# Editing a nanobody against a bacterial DUF3303 domain-containing protein

Target, the DUF3303 domain-containing protein: MKHMIEWAFSSDTYERGMKQFLETGGPDPEGVKTIGRWHAPGSKYGFHLVEADPVDVTKLTAQWASLVDVTITPVIDDEEAKKGLSATF

Starting nanobody, numbered sequentially along the chain: QVQLQESGGGLVQPGGSLRLSCAASGRTEGIVTDSWFRQAPGKEREFVAVADWKSDKIFYADSVQGRFTVSRDDAKNTVYLQMNSLKPEDTAVYYCAILYRNSDGTERFYWGQGTQVTVSS

Predicted complex (target, then binder):
């Protein structure tokens, strides 16, 4: 399952969060495959698309739990959408 | 629309055991994962355990593997963290958390208020 993770730092966490990103590179835990990660310019918020099961999404966000607020949207690509829509039409 | 209430923290000697509880109320059908985190003084919050009960997938942090166990009582909408062979390094505020799917399909984390666990002689 693909998840679009929208992440945001607060003013209180931004500096620590950026230092952690620069130090670690934001690595993928086991079971998480990053498809893409994007920062708004300045890196106060951004988007992270992953392939993972829900438990592994939890492990990923745990690395950042005290630093970022996240909103997670399950998403599908065009092929997945076409397959689901073809079952209806 | 879901509420979490932790309980069961306290003071325990090294080698002892505690069981933490996380009672969920409200619209609990939206819960995707149940998880436990902890935060020691001066440190960032760290992962302890996560469970997806639909798929029977449960993972533990390496530091607690084999000592801690997550379980659930469906009738009470309550998740437990059984902590055995406790060490001073386990001293922290323990939080339960859920990944919750809202009606618009987005998912967010919701957190309990935390319960203190202190392991000292």
């Amino acid at each position: 399952m693909k998840h679009m993770i929208e992440w945001a730092f607060s003013s209180d966490t931004y500096e620590r969060g950026m230092k952690q990103f620069l130090e670690t590179g934001g690595p993928d835990p086991e079971g998480v495959k990053t498809i893409g990660r994007w920062h708004a310019p300045g890196s106060k918020y951004g988007f992270h698309l992953v392939e993972a099961d829900p438990v592994d999404v939890t492990k990923l966000t745990a690395q950042w739990a005290s630093l970022v607020d996240v909103t997670i949207t399950p998403v599908i690509d065009d092929e997945e959408a076409k397959k689901g829509l073809s079952a209806t039409f | 629309q879901v509420q979490l209430q932790e309980s069961g923290g306290g003071l325990v000697q090294p080698g002892g055991s505690l069981r933490l509880s996380c009672a969920a109320s409200g619209r609990t059908e939206g819960i995707v994962t149940d998880s436990w985190f902890r935060q020691a003084p001066g440190k960032e919050r760290e992962f302890v355990a996560v469970a997806d009960w639909k798929s029977d997938k449960i993972f533990y942090a390496d530091s607690v593997q084999g000592r801690f166990t997550v379980s659930r009582d469906d009738a009470k909408n309550t998740v437990y963290l059984q902590m055995n062979s406790l060490k001073p390094e386990d001293t922290a505020v323990y939080y339960c958390a859920i990944l919750y799917r809202n009606s618009d399909g987005t998912e967010r984390f919701y957190w309990g208020q935390g319960t203190q666990v202190t392991v000292s002689s």

All structures and binding changes here are computer predictions, not laboratory measurements.

1. Binder Glu107 rests against target Ile72, and their backbones share a hydrogen bond. What's the predicted effect of Glu107 to Gln on binding? Result: Neutral. Gln keeps both contacts, suggesting that the negative charge matters little. The starting nanobody remains the parent sequence.

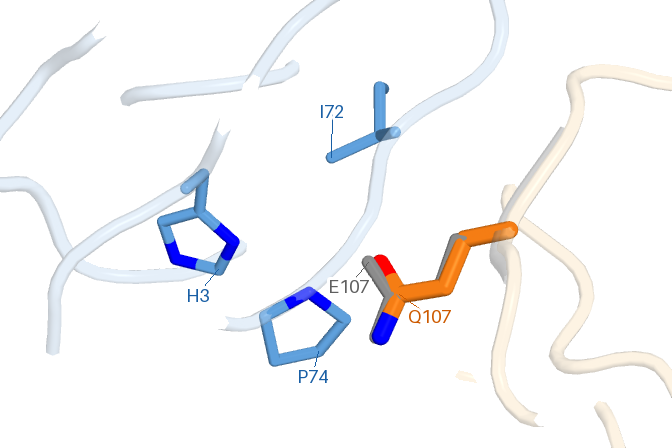
Glu107 to Gln beside target His3, Ile72 and Pro74, with the old side chain gray, the new one orange and target residues blue. Here and below, any dashes link polar atoms that lie close in one sampled model; the text follows the consensus of the predictions, so the two can differ.

2. Binder Thr33 touches target Pro54 and Val55 and hydrogen-bonds to Thr58, while binder Phe109 lies against target Thr58, Thr61 and Val70. With Thr33 to Val and Phe109 to Tyr, is predicted binding increased, decreased or unchanged? Result: Increased. Val33 keeps the packing without the hydrogen bond. Tyr109 retains the ring's contacts, reaches target Ile72 and hydrogen-bonds to both threonines. Its hydroxyl plausibly suits this partly polar patch, though either edit could be responsible. Both enter the parent sequence.

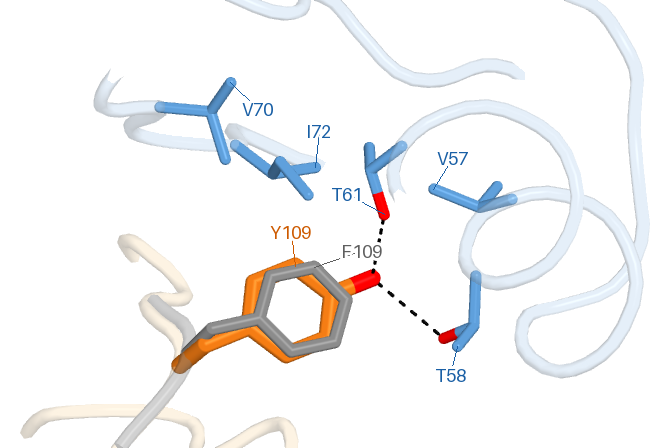
Phe109 to Tyr among target Thr58, Thr61, Val70 and Ile72.

3. Binder Val33 sits against target Pro54 and Val55. Is Val33 to Met a predicted improvement over the parent sequence? Result: No, it's a large step backward. The nanobody can no longer be placed reliably on the target. A site that accepts the short, branched Thr and Val may lack room for Met.

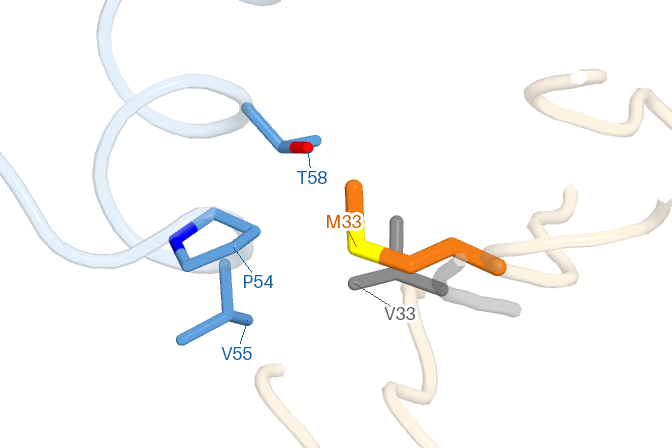
Val33 to Met near target Pro54, Val55 and Thr58.

4. Binder Leu99 grazes target Ile72, and binder Tyr109 hydrogen-bonds to target Thr58 and Thr61. Would Leu99 to Ile with Tyr109 to Glu hurt the modelled grip? Result: Yes, it would weaken it greatly. No dependable complex emerges. Trading a packed ring for a charge is probably costly, but Ile99 may share the blame.

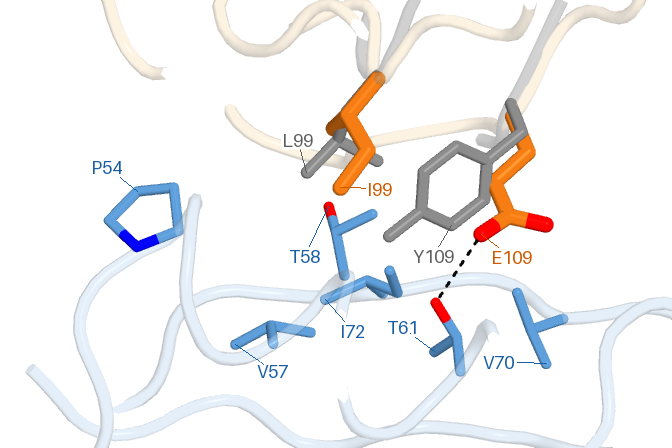
Tyr109 to Glu and Leu99 to Ile with target Thr58, Thr61, Val70 and Ile72.

5. Binder Asn102, in the CDR3 loop, has no consistent contact with the target. How does Asn102 to Arg affect predicted binding? Result: Positively. The longer side chain only brushes target Thr71, too little to explain the gain. Arg102 joins the parent sequence.

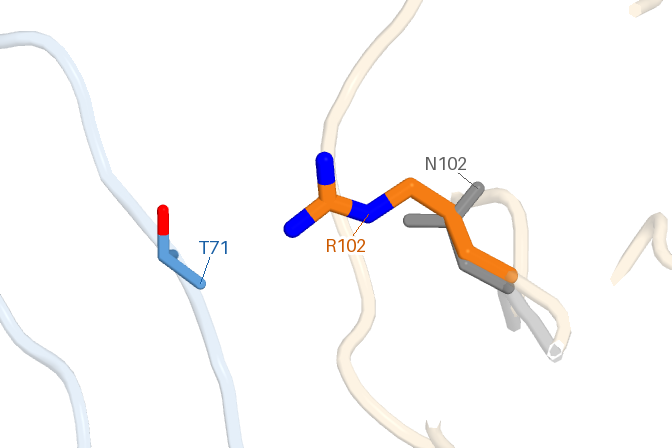
Asn102 to Arg near target Thr71.

6. Neither Gly30 in the binder's CDR1 nor Asp56 in its CDR2 steadily touches the target. Do Gly30 to Ser and Asp56 to Gly leave computed binding increased, decreased or unchanged? Result: Increased. The new residues make no lasting contact either, but binder Leu99 now settles against target Ile72. The effect may be indirect, through loop shape or charge. Both edits are carried forward.

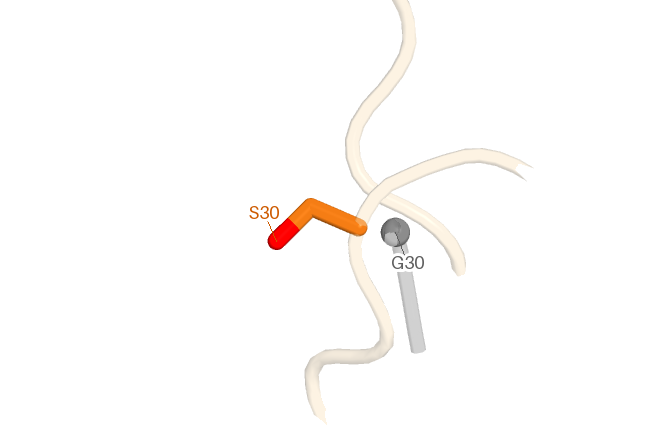
Gly30 to Ser, with no target residue near enough to draw.

7. Binder Arg101 just reaches target Pro74. Is Arg101 to Met expected to bind better than the parent sequence? Result: No, it's a step backward. Met makes the same glancing contact, so the contacts leave the loss unexplained.

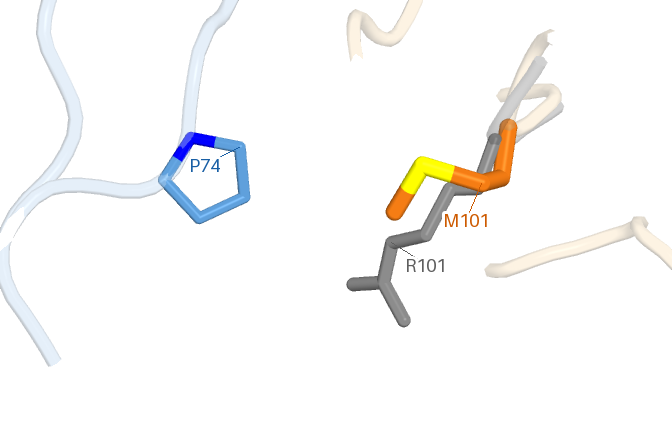
Arg101 to Met beside target Pro74.

8. Binder Leu99 leans on target Ile72. Binder Arg108 forms a salt bridge with target Asp69 and lies hydrogen-bonded against Thr71. Would Leu99 to Ile with Arg108 to Leu hurt the predicted grip? Result: Yes, severely. The binding arrangement becomes uncertain. Leu's side chain can make neither polar interaction, a likely cost, but Ile99 has now appeared in two large losses and cannot be cleared.

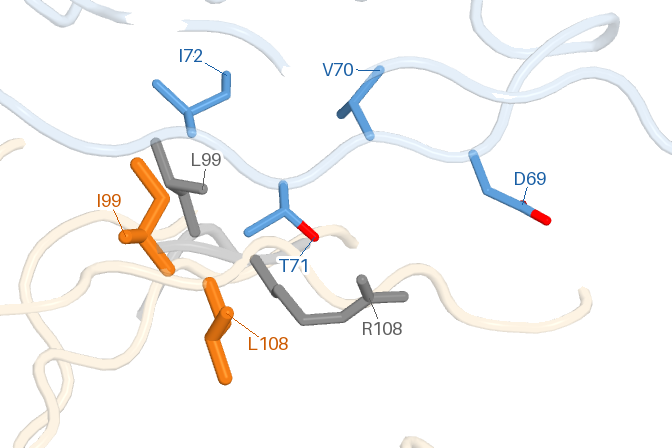
Arg108 to Leu and Leu99 to Ile along target Asp69, Val70, Thr71 and Ile72.

9. Binder Val50 touches target Val55 and Thr58, while binder Tyr109 spans target Thr58, Thr61, Val70 and Ile72. What's the effect of Val50 to Ile with Tyr109 to Leu on modelled binding? Result: Negative. Ile50 meets target Val55 and Lys59, and Leu109 contacts only target Ala62. Losing the tyrosine's reach and hydrogen bonds is a plausible cause, though contacts also shift elsewhere and neither edit is isolated.

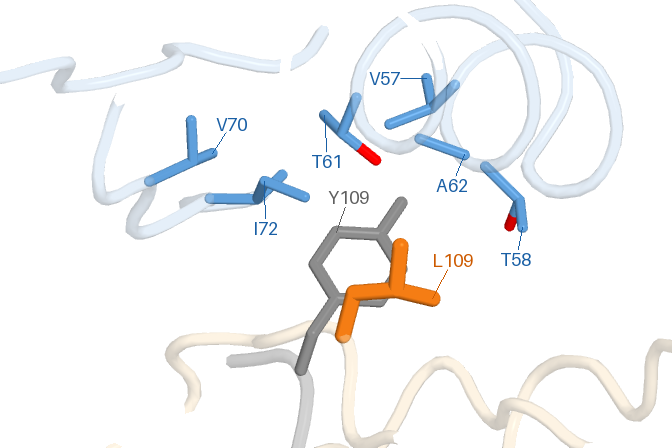
Tyr109 to Leu among target Thr58, Thr61, Ala62, Val70 and Ile72.

10. Binder Asp52 skims target Pro54 and Val55. Binder Glu107 pairs with the backbone of target Ile72 and also touches Pro74. With Asp52 to Leu and Glu107 to Met, does predicted binding increase, decrease or stay unchanged? Result: It decreases sharply. There is no trustworthy placement from which to read contacts. Since position 107 tolerates Gln, suspicion leans toward Leu52, without proof.

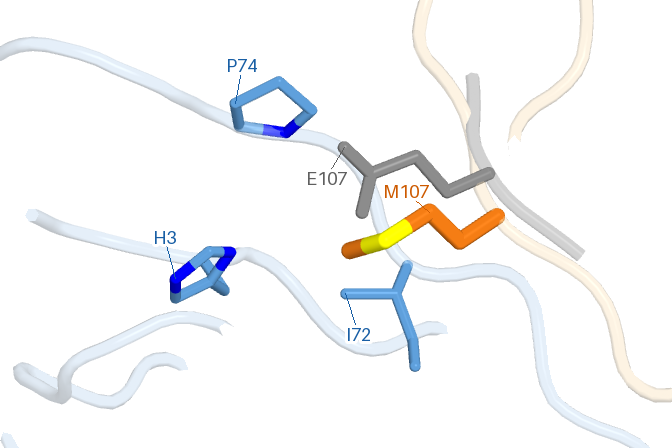
Glu107 to Met near target His3, Ile72 and Pro74.

11. Binder Glu107 lies over target Ile72 and Pro74, and binder Tyr109 links target Thr58 and Thr61 on a helix with Val70 and Ile72 on a strand. Is Glu107 to Ile with Tyr109 to Phe a computed improvement? Result: No, it's a major setback. Ile107 preserves its position's contacts. Phe109 still touches the threonines but loses both hydrogen bonds and the strand contacts, which points toward the missing hydroxyl.

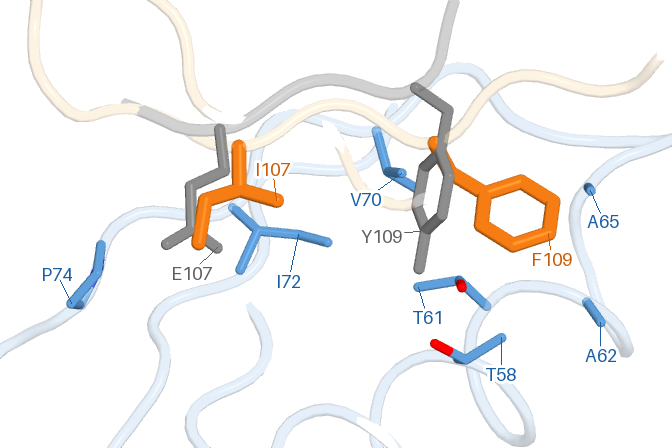
Tyr109 to Phe and Glu107 to Ile with target Thr58, Thr61, Val70, Ile72 and Pro74.

12. The parent sequence still has Glu107 against target Ile72 and Pro74, and Tyr109 bonded to target Thr58 and Thr61. Would Glu107 to Tyr with Tyr109 to Phe loosen the predicted grip? Result: Yes, by a wide margin. Tyr107 keeps the old contacts and adds target His3, while Phe109 touches target Thr58 and Val70 without hydrogen bonds. Extra packing at 107 apparently cannot make up for those bonds.

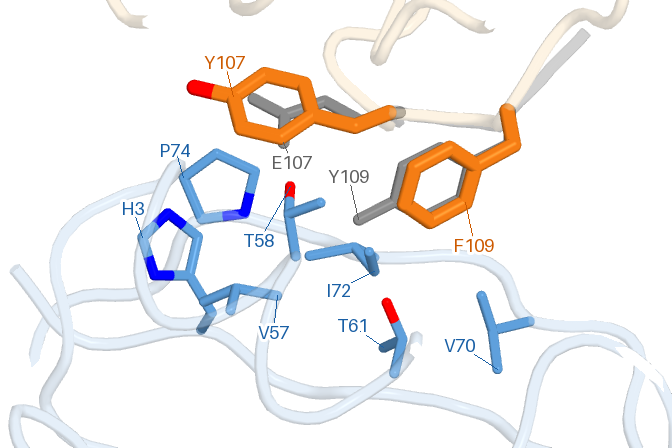
Tyr109 to Phe and Glu107 to Tyr with target His3, Thr58, Thr61, Val70 and Ile72.

13. Binder Glu107 has its backbone bond to target Ile72 and its packing with Ile72 and Pro74. What's the predicted effect of Glu107 to Leu alone? Result: Neutral. These contacts all survive, although binder Leu99 slips off target Ile72. A backbone bond needs no particular side chain, which may explain why both Gln and Leu are tolerated. The parent sequence keeps Glu107.

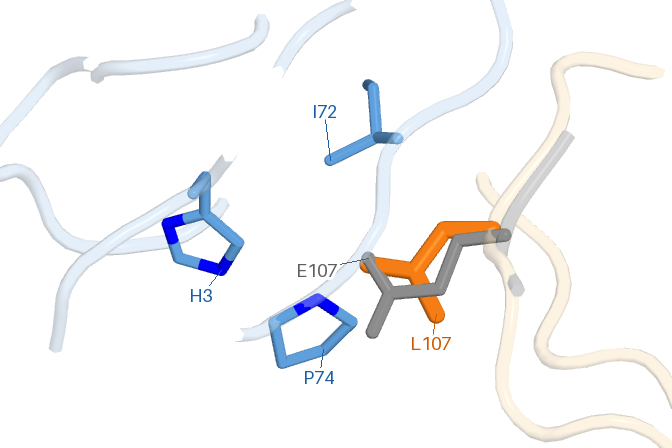
Glu107 to Leu beside target His3, Ile72 and Pro74.

14. Binder Val50 presses on target Val55 and Thr58, and binder Asp52 lightly contacts target Pro54 and Val55. After Val50 to Thr and Asp52 to Tyr, is modelled binding increased, decreased or unchanged? Result: Greatly decreased. The nanobody finds no convincing position. Thr may bring unwanted polarity to a nonpolar contact, or the bulky Tyr may crowd the target helix.

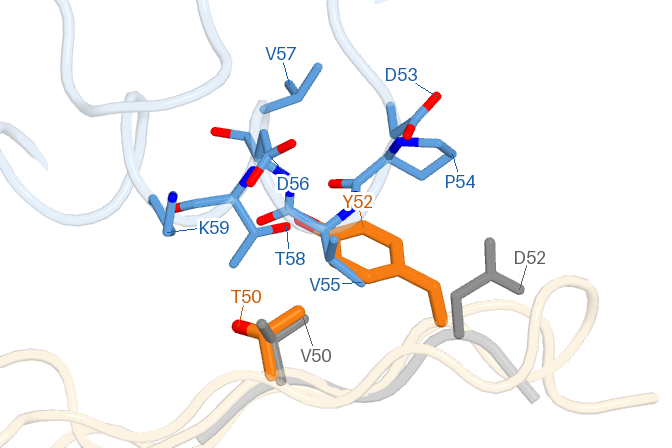
Val50 to Thr and Asp52 to Tyr, overlaid on the parent's pose, near target Pro54, Val55 and Thr58.

15. Binder Arg101 brushes target Pro74, and binder Thr106 rests on target Thr71. Does Arg101 to Trp with Thr106 to Tyr improve predicted binding? Result: No, it's a long step backward. No reliable complex is found. Two large rings may not fit here, and the loss with Met101 hints that removing the arginine is itself costly.

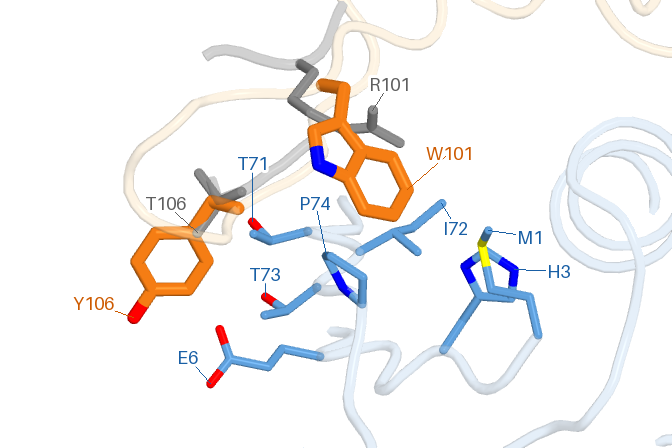
Thr106 to Tyr and Arg101 to Trp near target Thr71, Ile72, Thr73 and Pro74.

16. Binder Thr106 contacts target Thr71, while binder Tyr109 bonds to target Thr58 and Thr61 and covers Val70 and Ile72. Would Thr106 to Ser with Tyr109 to Arg hurt the computed grip? Result: Yes, badly. Ser106 merely grazes the target strand, Arg109 keeps only a hydrogen bond to target Thr61, and binder Arg108 loses its salt bridge to target Asp69. Reduced packing at either edited position could contribute.

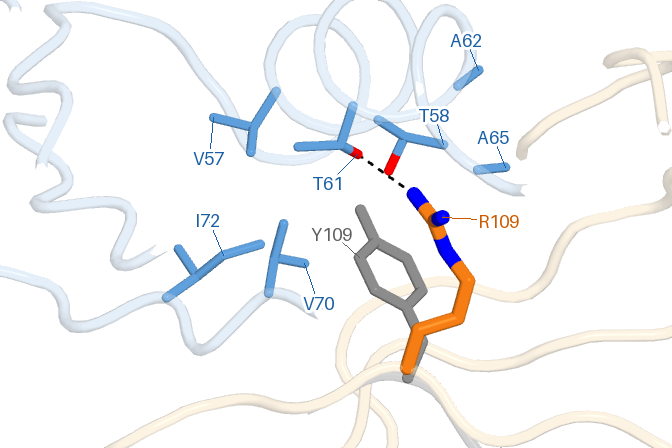
Tyr109 to Arg among target Thr58, Thr61, Val70 and Ile72.

17. Binder Ser35 makes faint contact with target Thr58. What effect is Ser35 to Arg expected to have on binding? Result: Strongly negative. The nanobody's placement becomes unreliable. The likely reason is that a long, charged side chain cannot fit where the small serine sits.

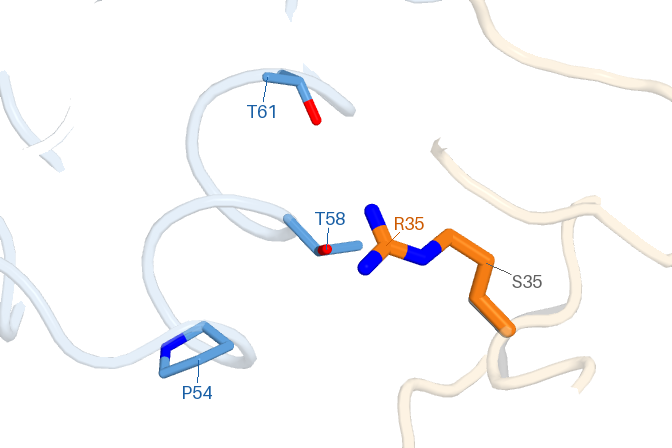
Ser35 to Arg, overlaid on the parent's pose, near target Pro54, Thr58 and Thr61.

18. Binder Ala51 grazes target Val55, and binder Tyr109 engages target Thr58, Thr61, Val70 and Ile72. With Ala51 to Gln and Tyr109 to Phe, is predicted binding increased, decreased or unchanged? Result: Much decreased. Gln51 has no stable contact, and Phe109 touches only target Thr58. Returning to Phe109 accompanies a large loss with three different partner edits, which implicates the hydroxyl, although that edit is never tested alone.

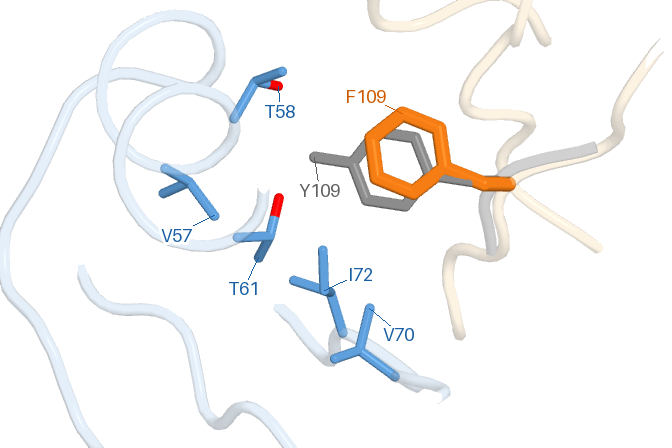
Tyr109 to Phe among target Thr58, Thr61, Val70 and Ile72.

The best design is variant 6, which carries Gly30 to Ser, Thr33 to Val, Asp56 to Gly, Asn102 to Arg and Phe109 to Tyr. It is predicted to bind far better than the starting nanobody, with a confidently modelled interface.

Final sequence: QVQLQESGGGLVQPGGSLRLSCAASGRTESIVVDSWFRQAPGKEREFVAVADWKSGKIFYADSVQGRFTVSRDDAKNTVYLQMNSLKPEDTAVYYCAILYRRSDGTERYYWGQGTQVTVSS

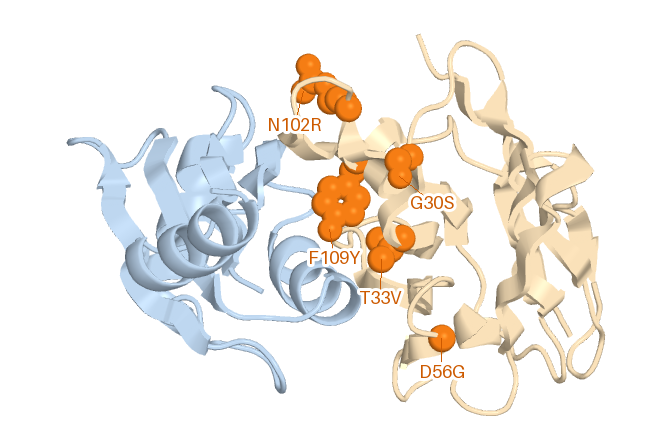
The whole final complex, with the target pale blue, the binder pale orange and side chains that differ from the start as orange spheres.

The predictions favor a binder that covers both the target's helix from Pro54 to Ala62 and its strand from Asp69 to Pro74. The clearest preference is for Tyr at binder position 109, which combines ring packing with hydrogen bonds to target Thr58 and Thr61. Every variant that replaces it fares worse, though each also carries a second edit.

Along the strand, the favored design pairs a positive Arg108 with target Asp69, sets Thr106 against target Thr71 and puts nonpolar Leu99 on target Ile72. Binder position 107 supplies a backbone hydrogen bond and accepts Glu, Gln or Leu. Along the helix and the loop after it, the binder uses compact valines at 32, 33 and 50 and aromatic Phe37, Phe47, Phe59 and Trp111. Salt bridges from binder Lys57 to target Asp53 and from binder Glu44 to target Arg16 complete the interface.

The predictions also favor binder Arg101, Arg102 and the pair Ser30 and Gly56, despite little or no direct contact. They argue against long side chains such as Met at binder position 33 or Arg at 35. Less certainly, because the evidence comes from paired edits, they discourage bulky replacements for binder Asp52, Ile at 99 and the loss of Arg108.